# Editing a minibinder against a DUF3883 domain

This site asks a binder to do two kinds of chemistry at once. A helix presents leucine and aromatic side chains that need a greasy partner, while a nearby strand offers backbone groups that need hydrogen bonds, and charged residues fringe both. The target is a bacterial DUF3883 domain-containing protein, and the binder has 63 residues. Every structure and binding effect described here is a computational prediction, not a measurement.

Target sequence: MGELGEELVLNYEKWRLDQAGKSSLAERVEWISKVQGDGAGFDILSRNANGTDRYIEVKTTKLGELTPIYITRNELSFSQAKAEQYHVYRVFQFATKPKLFTKCGSLDRIGRLEAVEWVGRW

Starting binder: MEEDEDDDFDERIDFLELAAKILKTSGSGSFRELLKSGKMSKSERAFLKAMAKIIEEYFEEEQ

At the start, binder residues 10 to 14 form a strand that pairs with the target around Leu100 and Thr102, and the binder's first and third helices lean against the target's helix. Each round edits the incumbent, the best design so far, and is judged against it.

## Round 1: D10A and I13L

When introduced into this binder, D10A and I13L have essentially no predicted effect on binding. Leu13, an isomer of the original isoleucine, keeps the packing on the target's Tyr12 and Leu100 and the backbone hydrogen bond to Leu100. Ala10 loses its backbone bond to target Thr102, apparently at little cost. The incumbent stays.

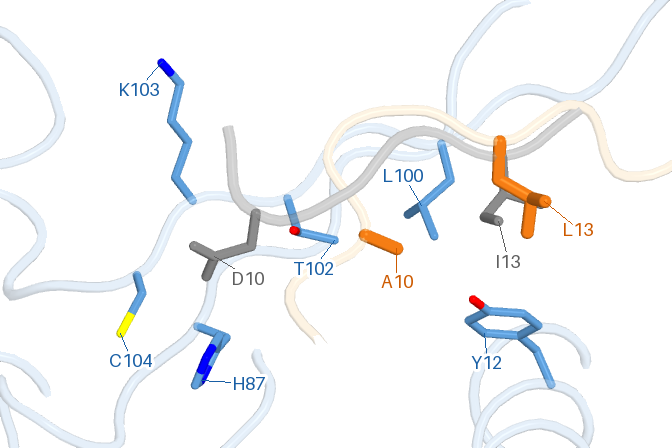
I13L and D10A near target Tyr12, Leu100 and Thr102, with old side chains gray, new ones orange and target residues blue. These views use one predicted model apiece and draw its polar contacts as dashes; some don't hold up in repeat predictions, and the text doesn't count them.

## Round 2: D14Q and F47W

In silico, the affinity of the D14Q and F47W variant declines sharply. Neutral Gln14 gives up the strand's salt bridge to target Lys97. In the third helix, Trp47 keeps phenylalanine's contacts with target Leu8, Asn11 and Tyr12 and adds Trp15, but contacts elsewhere slip. Either the lost charge or the bulkier ring could be responsible, and neither edit is kept.

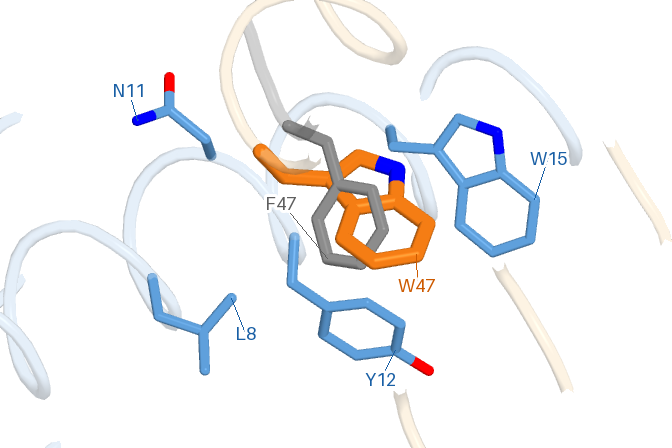
F47W beside target Leu8, Asn11, Tyr12 and Trp15.

## Round 3: E5P and Y58F

Basically, E5P and Y58F leave predicted binding where it was. Binder position 5 is in a loop with no lasting target contact. In the fourth helix, Phe58 lacks the hydroxyl that bonded to the backbone of target Met1, yet its ring still rests on Met1, Leu4, Lys62, Phe94 and Ala95. The incumbent holds.

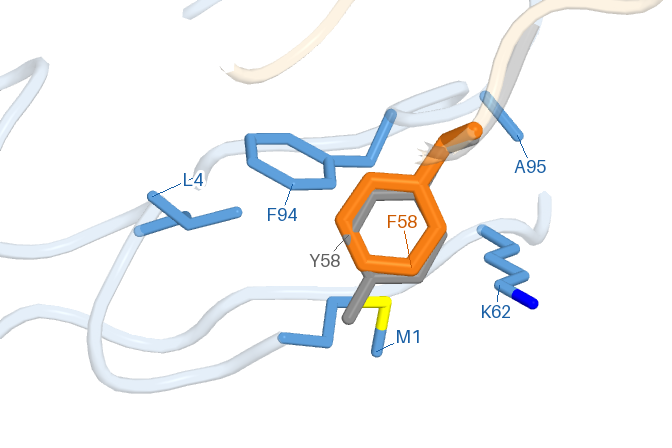
Y58F among target Met1, Leu4, Lys62, Phe94 and Ala95.

## Round 4: D4N and E44L

Summary for D4N and E44L: a predicted setback. Binder residue 4 stays clear of the target. Glu44, in the third helix, only grazes target Trp15 and Gln19, whereas Leu44 packs against Trp15. Meanwhile, binder Phe9 and Asp10 lose their hold on the target strand. Extra greasy contact does not seem to help here, and both edits are dropped.

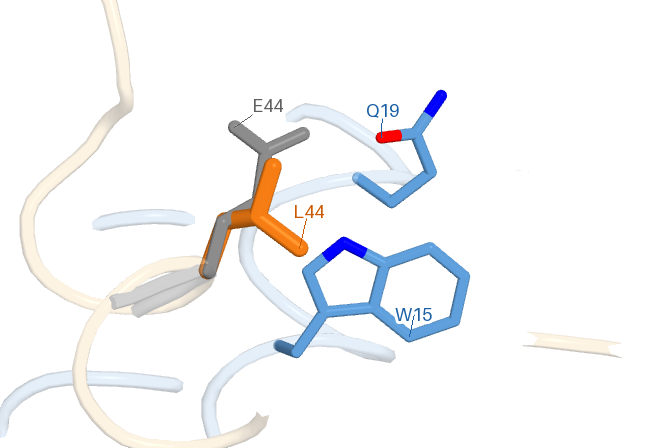
E44L next to target Trp15 and Gln19.

## Round 5: D6S and R12D

Modeling suggests that, with D6S and R12D, the binder retains its affinity. Loop position 6 makes no stable contact. On the binder strand, Arg12 forms a salt bridge with target Glu65 and lies against Phe101, while the short, acidic Asp12 merely brushes Lys99 and Leu100. That bridge looks dispensable, but the incumbent remains.

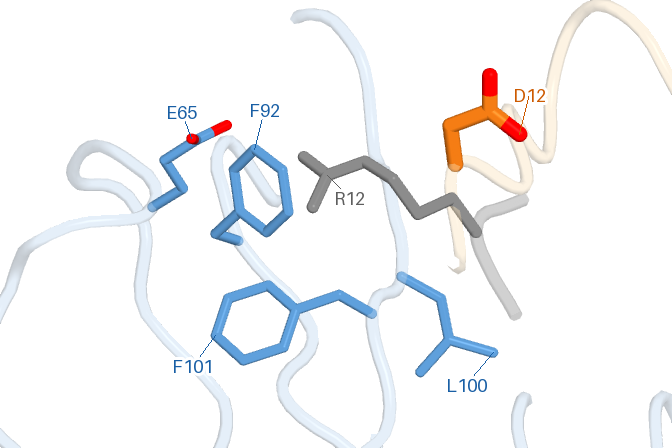
R12D near target Glu65, Phe92, Leu100 and Phe101.

## Round 6: D6N and R12E

Introduced together, D6N and R12E make no real difference to predicted binding. Asn6 stays off the target. Glu12 brings a like charge close to target Glu65, but also packs on Phe92 and pairs with Lys99. With both charges within reach, repulsion and attraction may roughly cancel. Neither edit is adopted.

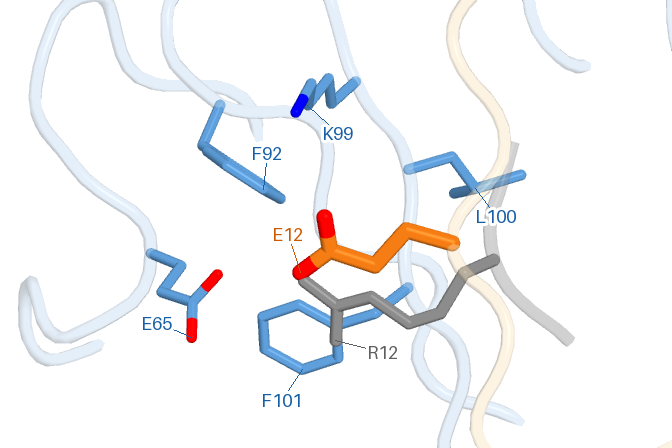
R12E among target Glu65, Phe92, Lys99 and Phe101.

## Round 7: L18Y and F47W

In silico, affinity with L18Y and F47W falls far below the incumbent's. The binder's original Leu18, in the first helix, sits on target Tyr12 and Trp15, and Phe47 shares Tyr12. The variant cannot be placed reliably, so its contacts are unknown. Enlarging both side chains may overcrowd this patch, and the pair is discarded.

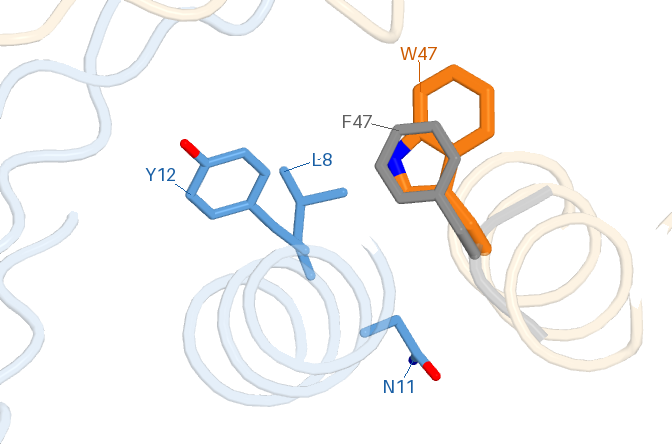
F47W with target Leu8, Asn11 and Tyr12.

## Round 8: A46S and Y58F

Basically, A46S and Y58F move predicted binding neither up nor down. Binder residue 46 only skims target Asn11, as alanine or serine. This time Phe58 lets go of target Met1 and Leu4 but keeps Lys62, Phe94 and Ala95, again suggesting that the hydroxyl is optional. The incumbent is unchanged.

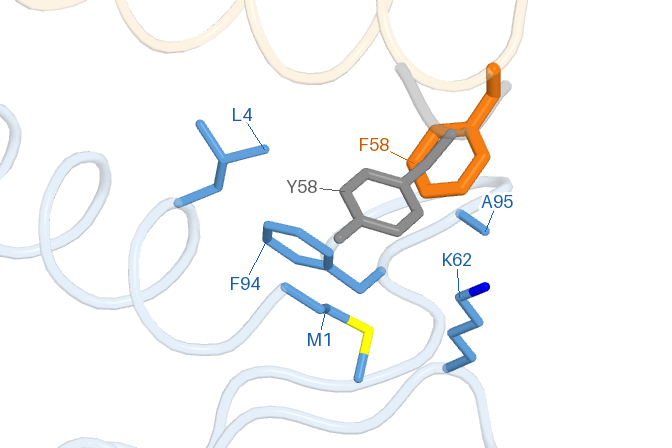
Y58F with target Met1, Leu4, Lys62, Phe94 and Ala95.

## Round 9: E11Y and F47W

Summary for E11Y and F47W: a large predicted setback. Binder Glu11 hydrogen-bonds to target Tyr12 and Thr102; Tyr11 loses those bonds and only brushes Leu100 and Phe101. Trp47 again reaches target Trp15. F47W is never tested alone, but its presence in three steep declines makes it the likely culprit. Both edits are set aside.

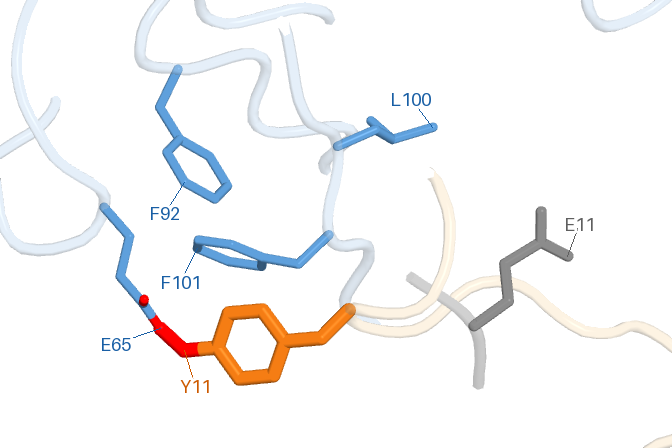
E11Y near target Glu65, Phe92, Leu100 and Phe101, with the old binder laid onto the new pose.

## Round 10: L18V and I54Q

Modeling suggests that the binder loses affinity with L18V and I54Q. The shorter Val18 keeps target Trp15 but no longer reaches Tyr12. Polar Gln54, in the third helix, leaves target Leu4 and Leu8, stays on Phe94 and bonds to the backbone of Ala95. That bond probably cannot repay the lost hydrophobic packing, though the blame cannot be divided. The incumbent stands.

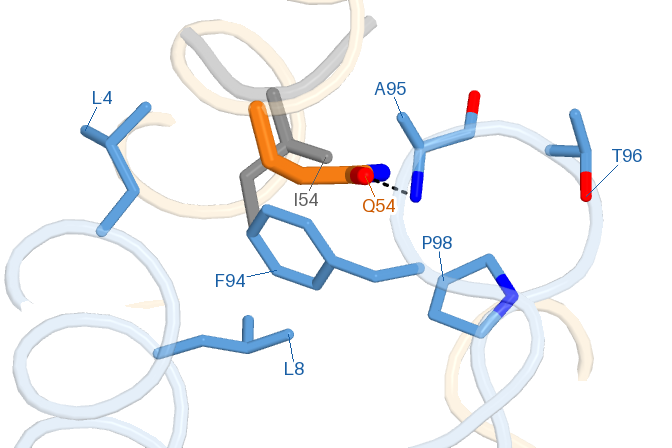
I54Q among target Leu4, Leu8, Phe94 and Ala95.

## Round 11: D6E and R12K

When introduced into this binder, D6E and R12K leave modeled binding about the same. Glu6 finds no partner. Lys12 preserves the positive charge but makes only glancing contact with target Glu65, Leu100 and Phe101, so the salt bridge again disappears without evident harm. Neither edit goes forward.

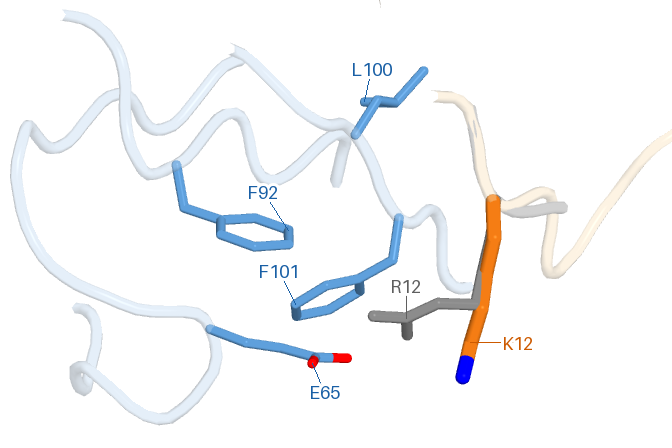
R12K near target Glu65, Leu100 and Phe101.

## Round 12: E57R and E60D

In silico, the E57R and E60D variant's affinity is on par with the incumbent's. Both sites are in the binder's fourth helix. Arg57 leans on target Leu4 just as glutamate does, presumably through its carbon chain, and residue 60 has no persistent contact. The incumbent carries on.

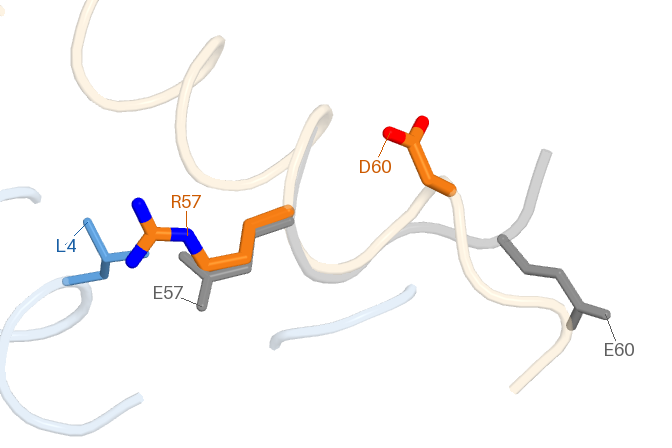
E57R and E60D, with target Leu4.

## Round 13: F9Y and R12V

Basically, F9Y and R12V have no net effect on predicted binding. Tyr9, just before the binder strand, keeps target Lys103 but loses Phe101. Val12 trades target Glu65 and Phe101 for packing on Lys99. Position 12 has now tolerated acidic, basic and hydrophobic replacements, though none is retained.

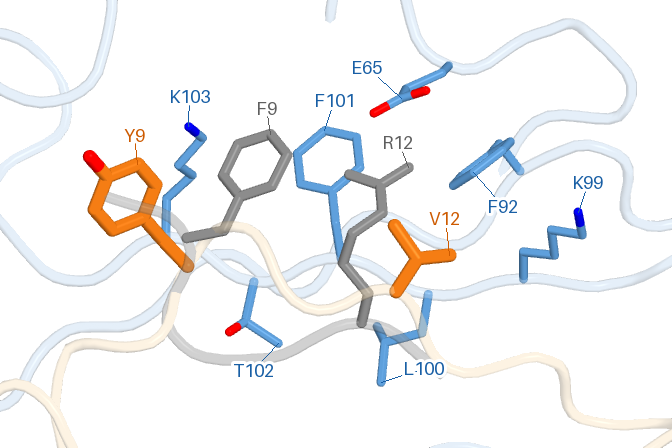
R12V and F9Y near target Glu65, Lys99, Phe101 and Lys103.

## Round 14: F15E and Y58L

Summary for F15E and Y58L: a severe setback in predicted binding. Binder Phe15, at the start of the first helix, nestles among target Leu8, Tyr12, Val91, Pro98, Lys99 and Leu100. The variant has no dependable pose. A charge in that largely greasy pocket is the likelier cause, although losing the ring at binder position 58 may contribute. Both edits are rejected.

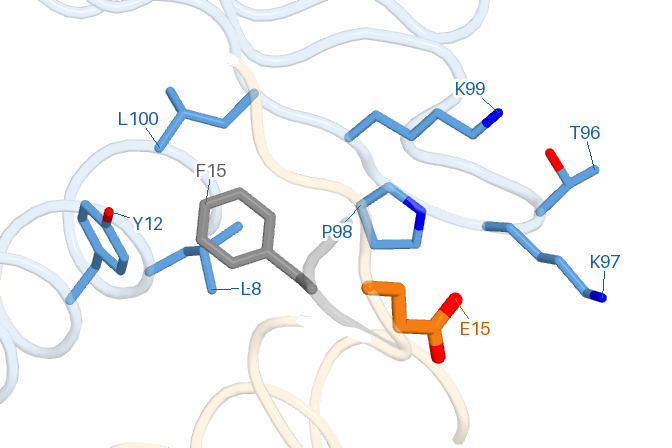
F15E among target Leu8, Tyr12, Pro98, Lys99 and Leu100.

## Round 15: D10L and E17D

Modeling suggests that the binder keeps its affinity with D10L and E17D. Leu10 preserves the backbone bond to target Thr102 and adds packing on Cys104, to no visible benefit. Binder residue 17 stays out of the interface. The incumbent keeps its place.

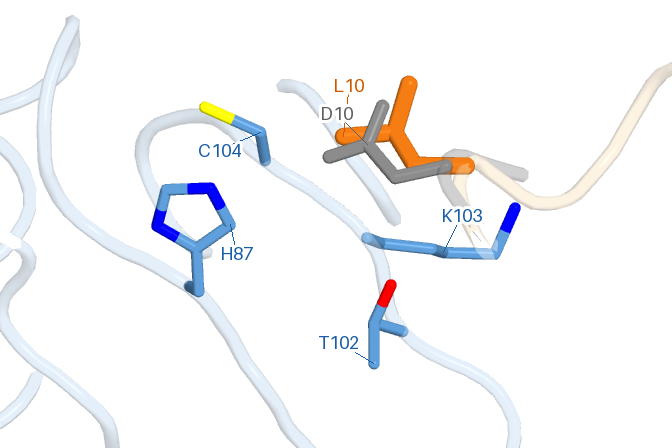
D10L near target Thr102, Lys103 and Cys104.

## Round 16: E3Y and E44D

When introduced into this binder, E3Y and E44D improve predicted binding. Tyr3, in the opening loop, has no settled contact. Asp44, one carbon shorter than glutamate, turns a glancing touch into a hydrogen bond with target Trp15, plausibly at the indole NH. That could explain the gain, although the edit is not isolated. Binder Phe9's packing and Asp10's backbone bond are lost, yet this design becomes the incumbent.

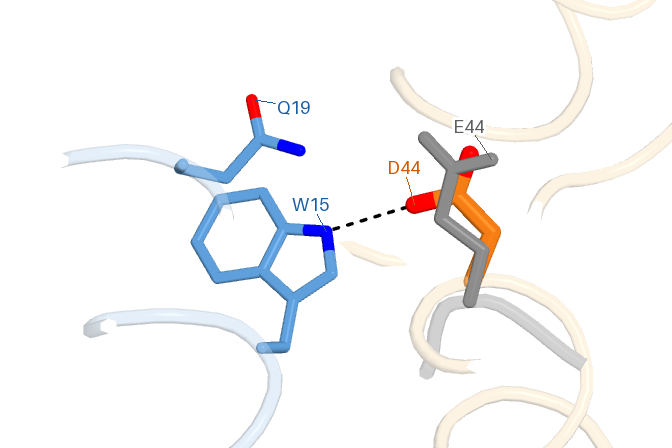
E44D beside target Trp15 and Gln19.

## Round 17: D6Y and E56P

In silico, affinity with D6Y and E56P improves over the new incumbent. Tyr6 only grazes target Lys103, and Pro56, in the fourth helix, makes no lasting contact, so direct interactions do not explain the gain. The binder may settle differently: its Asp14 gains a salt bridge to target Lys99, its Ala50 reaches Asn11 and its Met51 reaches Pro98. Both edits are carried forward.

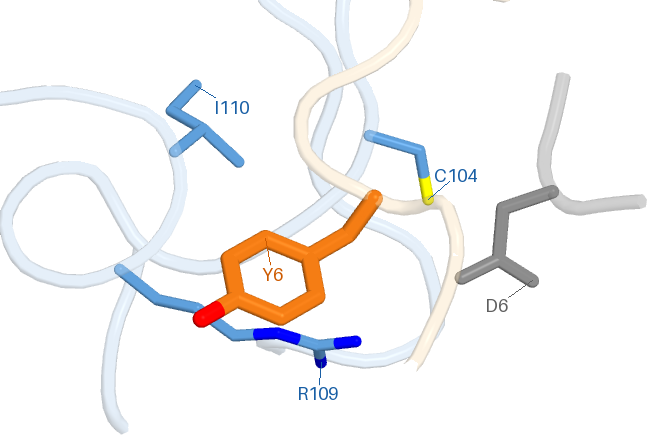
D6Y with target Cys104, Arg109 and Ile110, the old binder laid onto the new pose.

## Round 18: E11P and A50S

Basically, E11P and A50S leave predicted binding level. Pro11, which has no backbone NH, loses the hydrogen bonds to target Tyr12 and Thr102. Ser50 only skims the target's Leu8 and Asn11, where alanine packs. New contacts from binder Arg12 to target Phe92 and from binder Ala46 to target Asn11 may compensate. The incumbent stays.

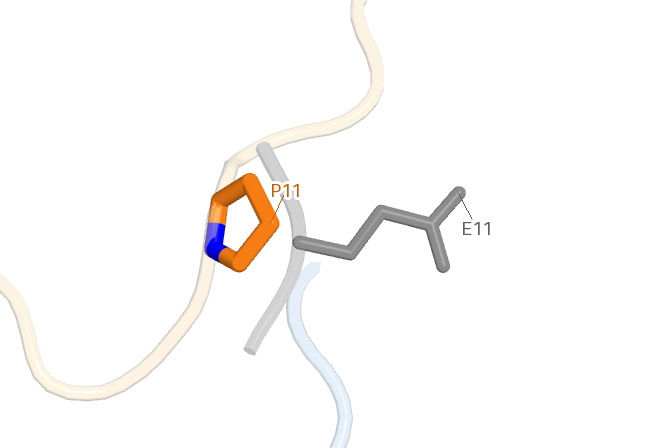
E11P, with the old binder laid onto the new pose and no target residue close enough to be drawn.

## What this target wants

The best design comes from round 17 and carries E3Y, D6Y, E44D and E56P. It is predicted to bind far better than the start, with a confidently modeled interface.

Final binder: MEYDEYDDFDERIDFLELAAKILKTSGSGSFRELLKSGKMSKSDRAFLKAMAKIIPEYFEEEQ

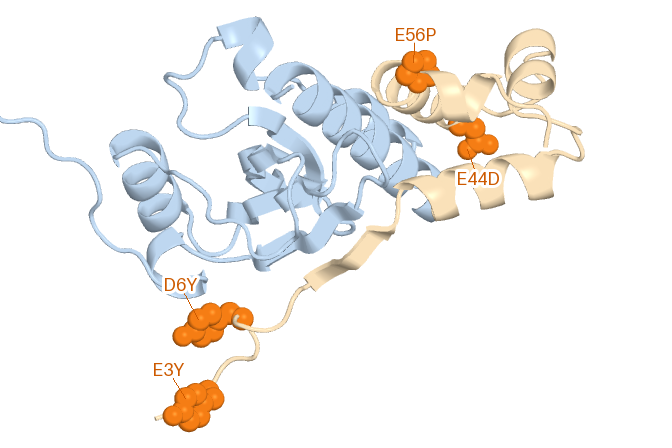
The final complex, with the target pale blue, the binder pale orange and side chains that differ from the start as orange spheres.

The predictions favor a closely fitted hydrophobic core on the target's Leu8, Tyr12, Trp15 and Phe94: phenylalanine at binder positions 15 and 47, leucine at 18 and isoleucine at 54. Alongside it, they favor a strand paired with target Leu100, using isoleucine or leucine at binder position 13. At the rim, they favor Asp44 bonding to target Trp15 and an aromatic ring at binder position 58. Binder positions 10, 12 and 57 appear permissive.

Since edits come in pairs, the warnings are inferences. The clearest is against tryptophan at binder position 47. The predictions also argue against a charge at 15, a polar residue at 54, resizing Leu18 and leucine at 44.